# A nanobody against a bacterial response regulator

The target is a response regulator transcription factor from Alphaproteobacteria, and the sequence used may cover only one domain of it.

Target sequence: MSVEQKTRVLVIDDDPLILELVSTLLGTLECTVVGSALNGAEGLVLFTEERPDLVLLDFMMPGLSGLETLKKMLEIEPKATVVMLTAVENSAVSDDCILAGAQDFIRKDLPPNDLARRLSDLVNKIRIA

The site is mostly helical. One stretch runs from the target's Leu17 to Thr28 and leads into a loop bearing Leu29 and Glu30, while another runs from Pro112 to Arg127, just after the loop residue Pro111. The binder is a nanobody (VHH) of 120 residues.

Starting design: QVQLQESGGGLVQPGGSLRLSCAASGSISNILSLGWYRQAPGKQREQVATIFLGGYIYYADSVKGRFTISRDNAKNTVYLQMNSLKPEDTAVYYCNALILLPGPRLPDSWGQGTQVTVSS

A model of the two together, with the target as the first chain:
Amino acid sequence: MSVEQKTRVLVIDDDPLILELVSTLLGTLECTVVGSALNGAEGLVLFTEERPDLVLLDFMMPGLSGLETLKKMLEIEPKATVVMLTAVENSAVSDDCILAGAQDFIRKDLPPNDLARRLSDLVNKIRIA
Amino acid sequence: QVQLQESGGGLVQPGGSLRLSCAASGSISNILSLGWYRQAPGKQREQVATIFLGGYIYYADSVKGRFTISRDNAKNTVYLQMNSLKPEDTAVYYCNALILLPGPRLPDSWGQGTQVTVSS
Repeated sequence: MSVEQKTRVLVIDDDPLILELVSTLLGTLECTVVGSALNGAEGLVLFTEERPDLVLLDFMMPGLSGLETLKKMLEIEPKATVVMLTAVENSAVSDDCILAGAQDFIRKDLPPNDLARRLSDLVNKIRIA
Repeated sequence: QVQLQESGGGLVQPGGSLRLSCAASGSISNILSLGWYRQAPGKQREQVATIFLGGYIYYADSVKGRFTISRDNAKNTVYLQMNSLKPEDTAVYYCNALILLPGPRLPDSWGQGTQVTVSS
């Protein structure tokens, strides 16, 4: 007997509208949002408590930055899958994230249907990996 | 499959109003979002206003405060009330549904489009 388990996702972004949109989209994509946080420090607590399959992590946050939060998560769990959320893609941001160990990044300033497609593609890749 | 039928386009003077309708039929239980895109001559198609399952509503910045999207769930119809129309709103407006299929695939369904022309 097998029980199909949904991808368990933690979402960390200081914009509550982004959290609401992304969580809604993930809920329709056979995911369970196991937690959401408005800052990196709360995100780290949820990360250790929930041990998610996937973290969506805002790059630009006040206080503990997204890059610092990423590094701390990978110190706790070197095999963690963390995908960064960014408002604008440039080579300096992407290089820093990849060097620090992020799996990928998603532009959160996309129109919502495009964001939904990007999230769907991401979830599908995780399931078949 | 989901079929989409638009209506309500036309010619209007600047400052005028139009109301678009889009009726959805077929496999409507699979609709994740329902709304409107537009494509002006020589431009890329852009998302204008969309209602997501769960109630989240999106508006492009260029139409905020002038356009209002609403849905009649009993009729499976979405409406776009377009007020204070400007020449730059001239475009073909397409109804769009984002469809959730097994294996988290999100194909579109598109209407045939309705022309909106804003000119003096």

Numbering is sequential along each chain and follows no antibody scheme. All structures and binding effects described here are computed predictions, not measurements. Each mutant is made from, and compared with, the best design so far, called the incumbent. Replacements are always in the binder.

## The CDR2 and CDR3 contacts

Relative to the incumbent, here the starting design, Leu106 to Asp with Asp108 to Trp greatly weakens the predicted association. In CDR3, Leu106 lies against the target's Leu29, Ala116, Arg117 and Ser120, and Asp108 forms a salt bridge with that arginine. The mutant cannot be placed reliably. Putting charge into a packed spot and removing a salt bridge could each be costly.

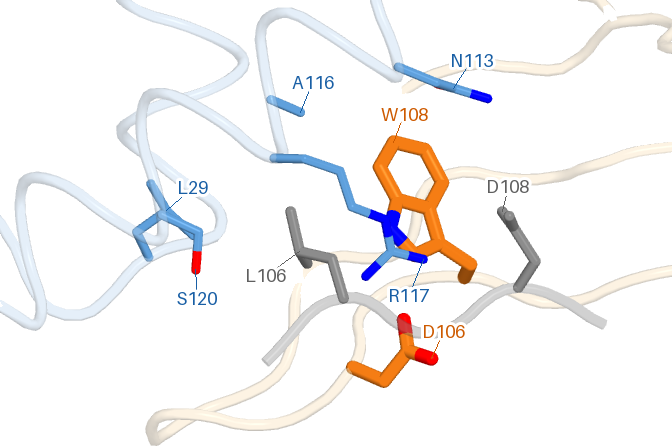
Leu106 to Asp and Asp108 to Trp near the target's Leu29, Ala116, Arg117 and Ser120, with old side chains gray, new ones orange and target residues blue. Throughout, dashed lines are the polar contacts of just the one model drawn; the description keeps to bonds found in a majority of the models.

Binding is evaluated for Tyr56 to Arg with Gly103 to Gln, which are predicted to hurt it severely. Tyr56 in CDR2 rests on the target's Leu21, and Gly103 in CDR3 only grazes the target's Asn124. No dependable pose emerges. Arginine may suit the leucine poorly, or the loop may need glycine's flexibility.

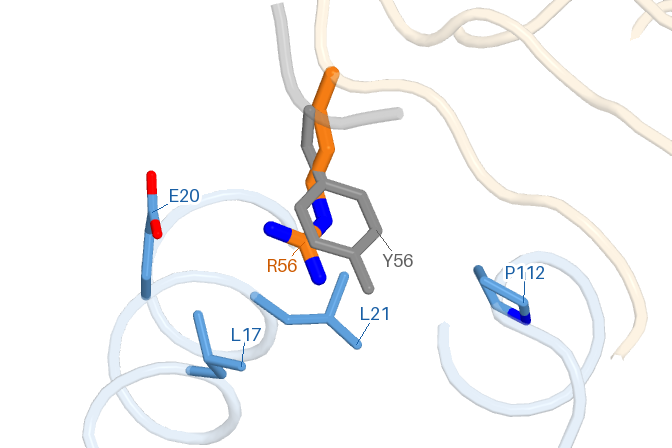
Tyr56 to Arg beside the target's Leu17, Glu20, Leu21 and Pro112.

With Leu98 to Ile and Gly103 to Ala, the modelled association seems to deteriorate sharply. Leu98 in CDR3 sits against the target's Asn113, and the mutant's placement is uncertain. Both changes are chemically modest, but each adds bulk near the backbone and could reshape CDR3.

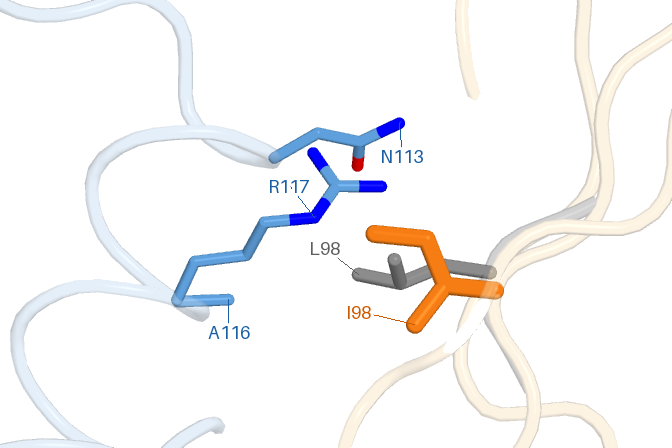
Leu98 to Ile beside the target's Asn113, Ala116 and Arg117.

Assessed with Tyr56 to Trp and Tyr58 to Val, the binder falls far below the incumbent in predicted binding. These CDR2 tyrosines cover the target's Leu21 and Pro112, respectively. Enlarging one and shrinking the other may spoil the fit, though there is no trustworthy pose to confirm it.

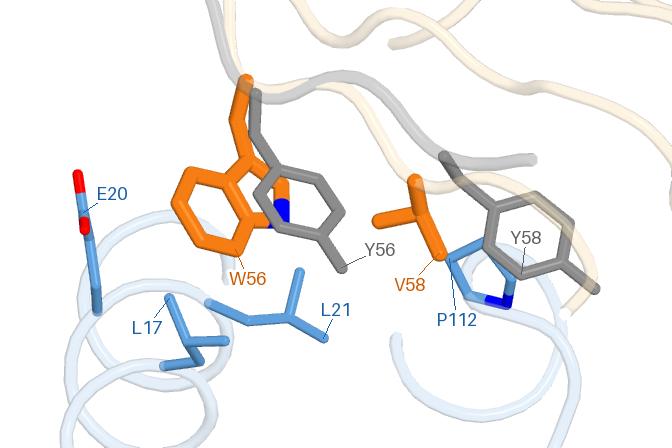
Tyr56 to Trp and Tyr58 to Val near the target's Leu17, Glu20, Leu21 and Pro112.

## Around the target's Thr28, Pro112 and Asn113

Relative to the incumbent, Tyr58 to Asn with Leu100 to Ile greatly weakens the computed association. The binder gives up the ring that meets the target's Pro112 and reshapes the CDR3 side chain touching the target's Thr28. Its position becomes unclear. Aromatic rings stack well on proline, so the lost ring is a plausible cause.

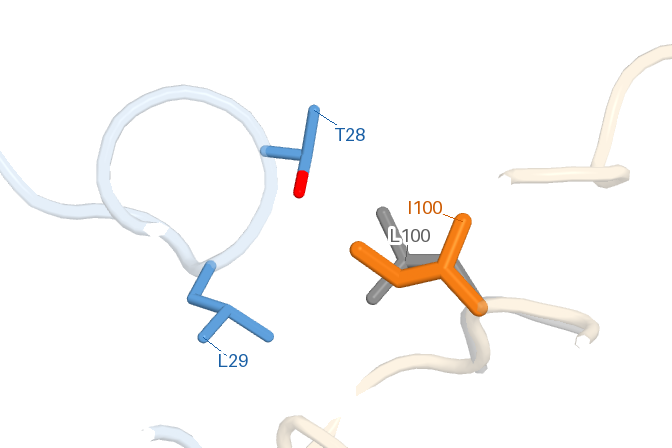
Leu100 to Ile beside the target's Thr28 and Leu29.

Binding is evaluated for Leu100 to Ala, which is predicted neither to help nor to hurt. Alanine scarcely reaches the target's Thr28, but the binder's Leu32 gains contact with the target's Leu25, and its Pro104 with the target's Asn124. A large side chain at position 100 appears dispensable. The incumbent stays.

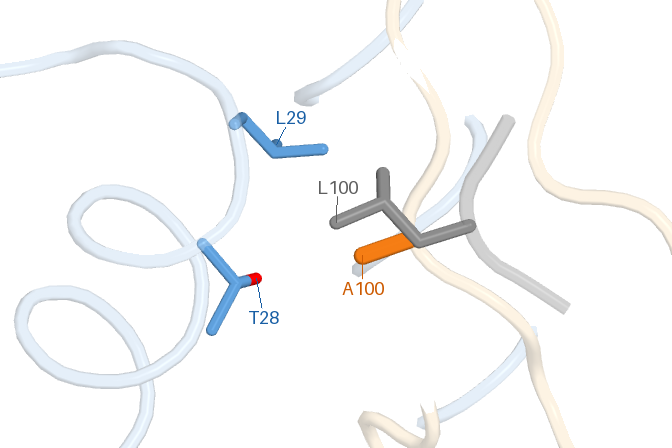
Leu100 to Ala beside the target's Thr28 and Leu29.

With Tyr58 to Arg and Leu100 to Asn, the modelled association seems to deteriorate. The side chains facing the target's Pro112 and Thr28 both become strongly polar, and the pose is unresolved. Since position 100 tolerates alanine, suspicion leans toward the missing ring at 58, although asparagine could carry its own cost.

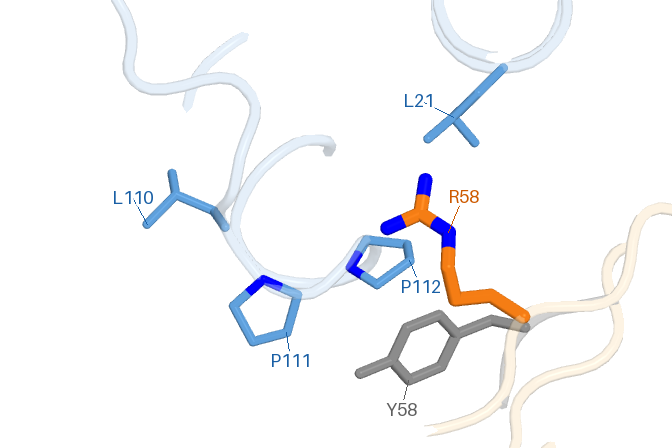
Tyr58 to Arg, overlaid on the incumbent's pose, near the target's Leu21, Leu110, Pro111 and Pro112.

Assessed with Phe52 to His and Arg105 to Tyr, the binder underperforms the incumbent in predicted binding. Phe52 in CDR2 spans the target's Leu25 and Pro112, whereas histidine keeps only the proline. Arg105 in CDR3 has no steady partner, and tyrosine merely brushes the target's Ser120. The binder's Pro104 gains a backbone hydrogen bond to the target's Asn124, but its framework Gln47 loses its hydrogen bonds to the target's Asn113. The losses apparently outweigh the gain.

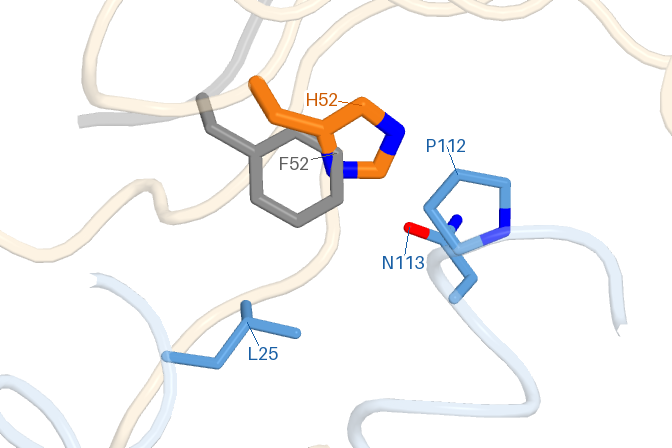
Phe52 to His beside the target's Leu25, Pro112 and Asn113.

Relative to the incumbent, Tyr58 to Phe leaves the predicted association about the same. The ring still rests on the target's Pro112, suggesting that the hydroxyl contributes little. Elsewhere, the binder's Pro104 reaches the target's Asn124 while its Leu100 leaves the target's Thr28. Tyrosine is retained.

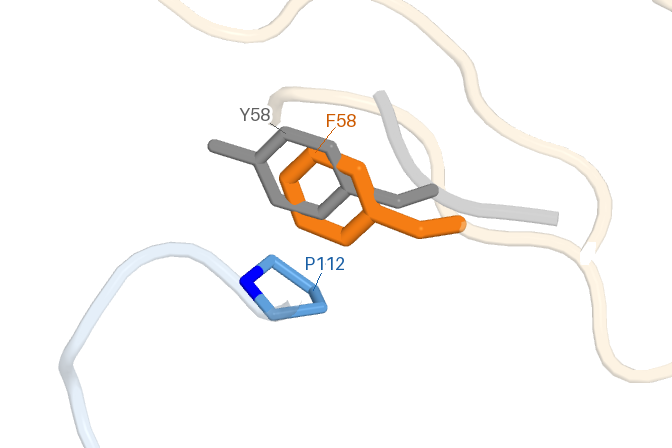
Tyr58 to Phe beside the target's Pro112.

Binding is evaluated for Leu98 to Met with Asp108 to Tyr, which are predicted to hurt it badly. The side chain against the target's Asn113 changes shape, and the charge that pairs with the target's Arg117 disappears. Either could explain why no reliable complex is found.

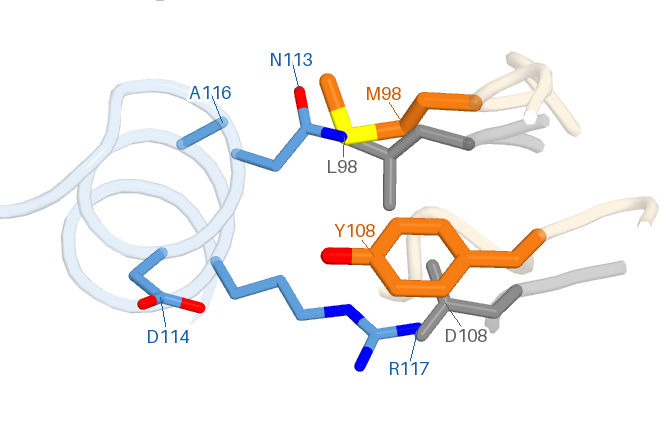
Leu98 to Met and Asp108 to Tyr near the target's Asn113, Asp114, Ala116 and Arg117.

With Ser33 to Ile and Leu53 to Tyr, the computed association seems to deteriorate greatly. Ser33 in CDR1 hydrogen-bonds to the target's Asn113, which an isoleucine side chain cannot do. Leu53 in CDR2 only skims the target's Thr24 and Thr28. The mutant's pose is uncertain, so a lost bond and crowding by tyrosine both remain possible.

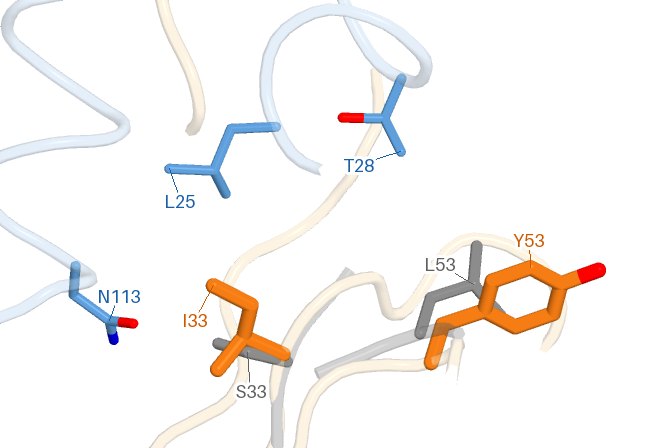
Ser33 to Ile and Leu53 to Tyr, overlaid on the incumbent's pose, near the target's Leu25, Thr28 and Asn113.

## CDR3 between the target's Leu29 and Asn124

Assessed with Leu98 to Tyr and Pro104 to Leu, the binder falls far short of the incumbent in predicted binding. Pro104 touches the target's Leu29, and its backbone hydrogen-bonds to the target's Ser120. The mutant has no credible placement. Tyrosine may be too large beside the target's Asn113, but the leucine could also be responsible.

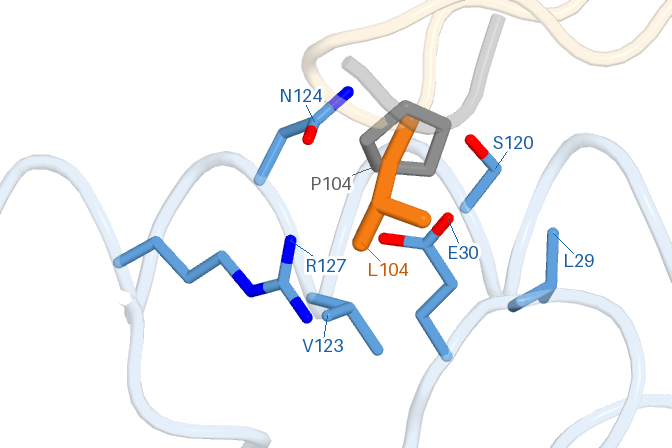
Pro104 to Leu among the target's Leu29, Glu30, Ser120, Val123, Asn124 and Arg127.

Relative to the incumbent, Pro104 to Arg strengthens the predicted association. Arginine keeps proline's contacts and extends along the target's Val123, Asn124 and Arg127. It forms a salt bridge with the target's Glu30 and hydrogen-bonds to Asn124 and the Leu29 backbone. The binder's Gly103 also gains a backbone bond to Asn124. This polar network seems to outweigh the like charge of nearby Arg127 and the lost contact between the binder's Leu100 and the target's Thr28. The mutant becomes the incumbent.

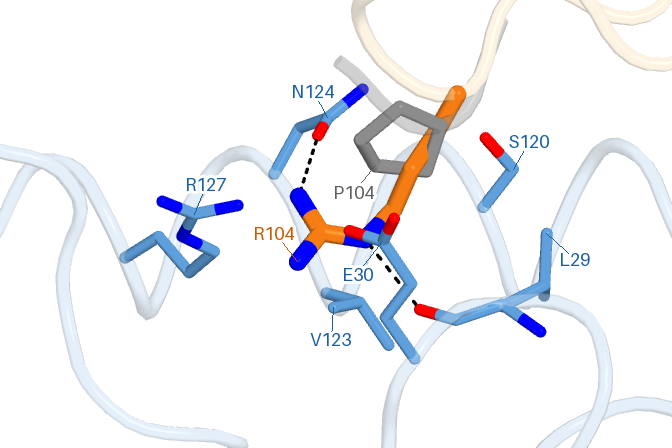
Pro104 to Arg among the target's Leu29, Glu30, Ser120, Val123, Asn124 and Arg127.

Binding is evaluated for Phe52 to Leu with Arg104 to Asn, which are predicted to help. Leucine covers the target's Leu25 and Pro112 as phenylalanine does. Asparagine gives up the salt bridge but avoids the like charge, keeps the bonds to the target's Ser120 and Asn124, and hydrogen-bonds to its Glu30 backbone. The binder's Leu32, Tyr58 and Leu100 gain contact with the target's Leu25, Pro111 and Thr28, respectively, while its Leu106 leaves the target's Leu29. Neither replacement can be credited alone, and both are carried forward.

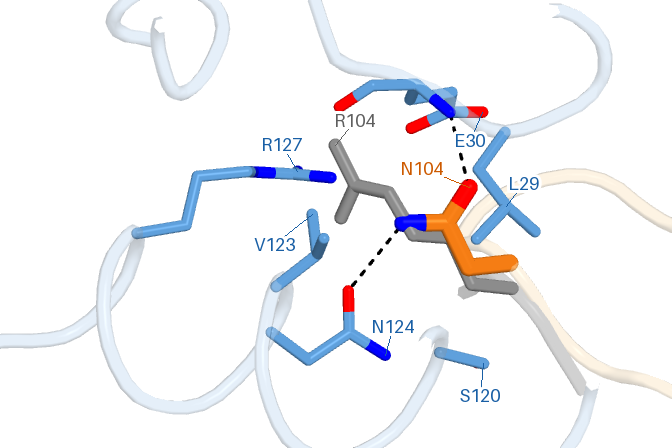
Arg104 to Asn among the target's Leu29, Glu30, Ser120, Val123, Asn124 and Arg127.

With Asn104 to His, the modelled association seems to deteriorate. Histidine hydrogen-bonds to the target's Arg127 and Leu29 backbone, but lacks asparagine's bonds to Asn124 and the Glu30 backbone. The binder's Gly103 also loses a backbone bond to Glu30. Polarity alone appears insufficient, and the side-chain bond to Asn124, shared by arginine and asparagine, may be what counts.

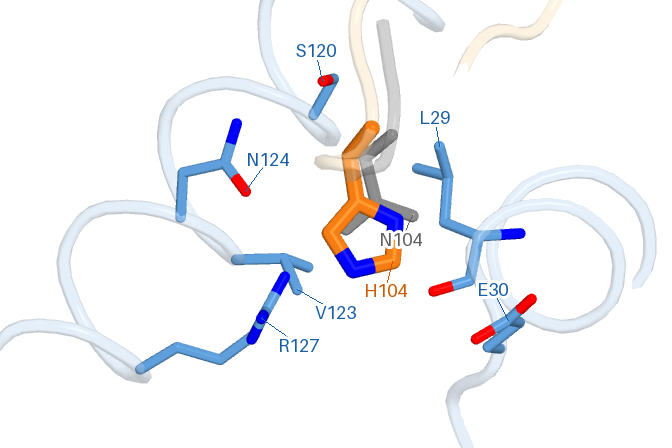
Asn104 to His among the target's Leu29, Glu30, Ser120, Val123, Asn124 and Arg127.

Assessed with Asn104 to Val and Asp108 to Glu, the binder greatly underperforms the incumbent in predicted binding. Valine fills the same area but can hydrogen-bond only through its backbone, here to the target's Ser120 and Asn124. Glutamate keeps the salt bridge to the target's Arg117. The binder's Tyr56 and Leu106 gain contact with the target's Pro112 and Leu29, yet its Gln47 and Gly103 lose bonds to the target's Asn113 and Asn124. Extra packing apparently cannot compensate, though either replacement may be behind the losses.

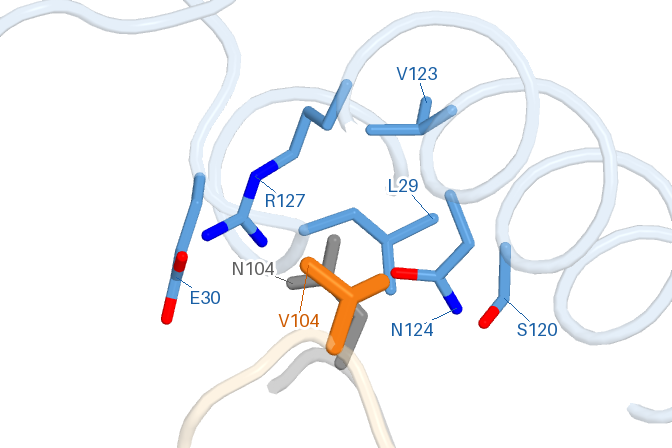
Asn104 to Val among the target's Leu29, Glu30, Ser120, Val123, Asn124 and Arg127.

## Along the two target helices

Relative to the incumbent, Tyr56 to Met with Leu100 to Val strengthens the predicted association. Methionine keeps the contact with the target's Leu21 and adds its Glu20, and valine still meets the target's Thr28. The binder's Leu52 slips off the target's Leu25. A flexible nonpolar chain may follow this helix better than a ring, but the effects are not separated. Both replacements enter the incumbent.

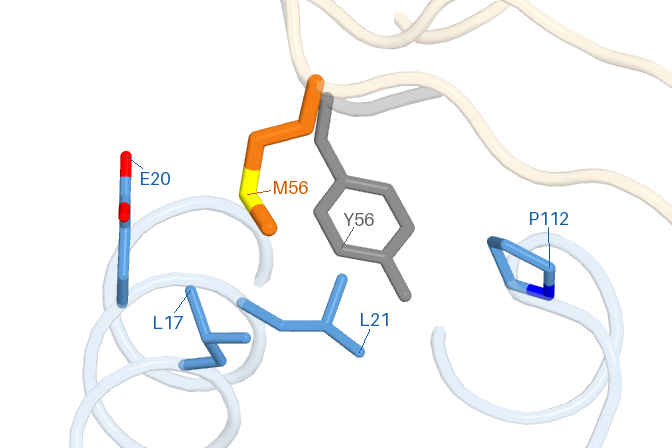
Tyr56 to Met beside the target's Leu17, Glu20, Leu21 and Pro112.

Binding is evaluated for Leu98 to Ile with Asn104 to Tyr, which are predicted to hurt it severely. The packing against the target's Asn113 is altered, and the amide bonded to the target's Glu30 and Asn124 is removed. No convincing pose remains to show which matters more.

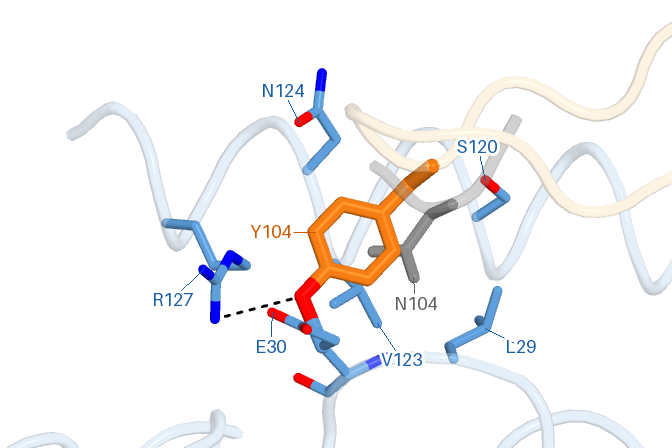
Asn104 to Tyr among the target's Leu29, Glu30, Ser120, Val123, Asn124 and Arg127.

## The interface as a whole

The best design carries Phe52 to Leu, Tyr56 to Met, Leu100 to Val and Pro104 to Asn. It is predicted to bind far better than the starting design, and its interface is modelled with confidence.

Final design: QVQLQESGGGLVQPGGSLRLSCAASGSISNILSLGWYRQAPGKQREQVATILLGGMIYYADSVKGRFTISRDNAKNTVYLQMNSLKPEDTAVYYCNALIVLPGNRLPDSWGQGTQVTVSS

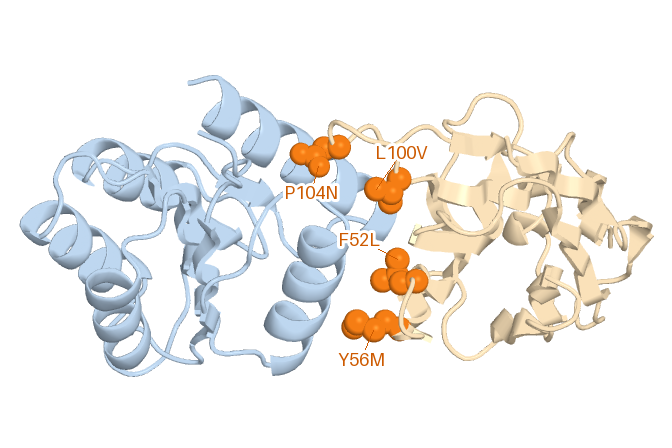
The whole final complex, with the target pale blue, the binder pale orange and the side chains that differ from the start shown as orange spheres.

The predictions favor keeping the binder's Ser33, Tyr37, Gln47 and Asn96, which hydrogen-bond to the target's Asn113, and Leu98, which lies against it. They also favor Leu106 along the same target helix and Asp108 opposite its Arg117. Support here comes from contacts and double mutants, and Tyr37, Gln47 and Asn96 are never varied.

Over the target's Leu21, Leu25, Thr28 and Pro112, the predictions favor largely nonpolar binder side chains: leucine at 32 and 52, methionine at 56, an aromatic ring at 58 and valine at 100, where size seems to matter little. The clearest preference is at binder position 104, for a side chain that hydrogen-bonds to the target's Asn124 and engages its Leu29–Glu30 loop, as asparagine and arginine do, with Gly103 adding backbone bonds.

Histidine at 104 is predicted to weaken binding relative to asparagine. On the less direct evidence of paired replacements, the predictions also argue against a nonpolar or aromatic side chain there, removing the ring at 58, altering Leu98, Gly103 or Asp108, and disturbing the hydrogen bonds around the target's Asn113.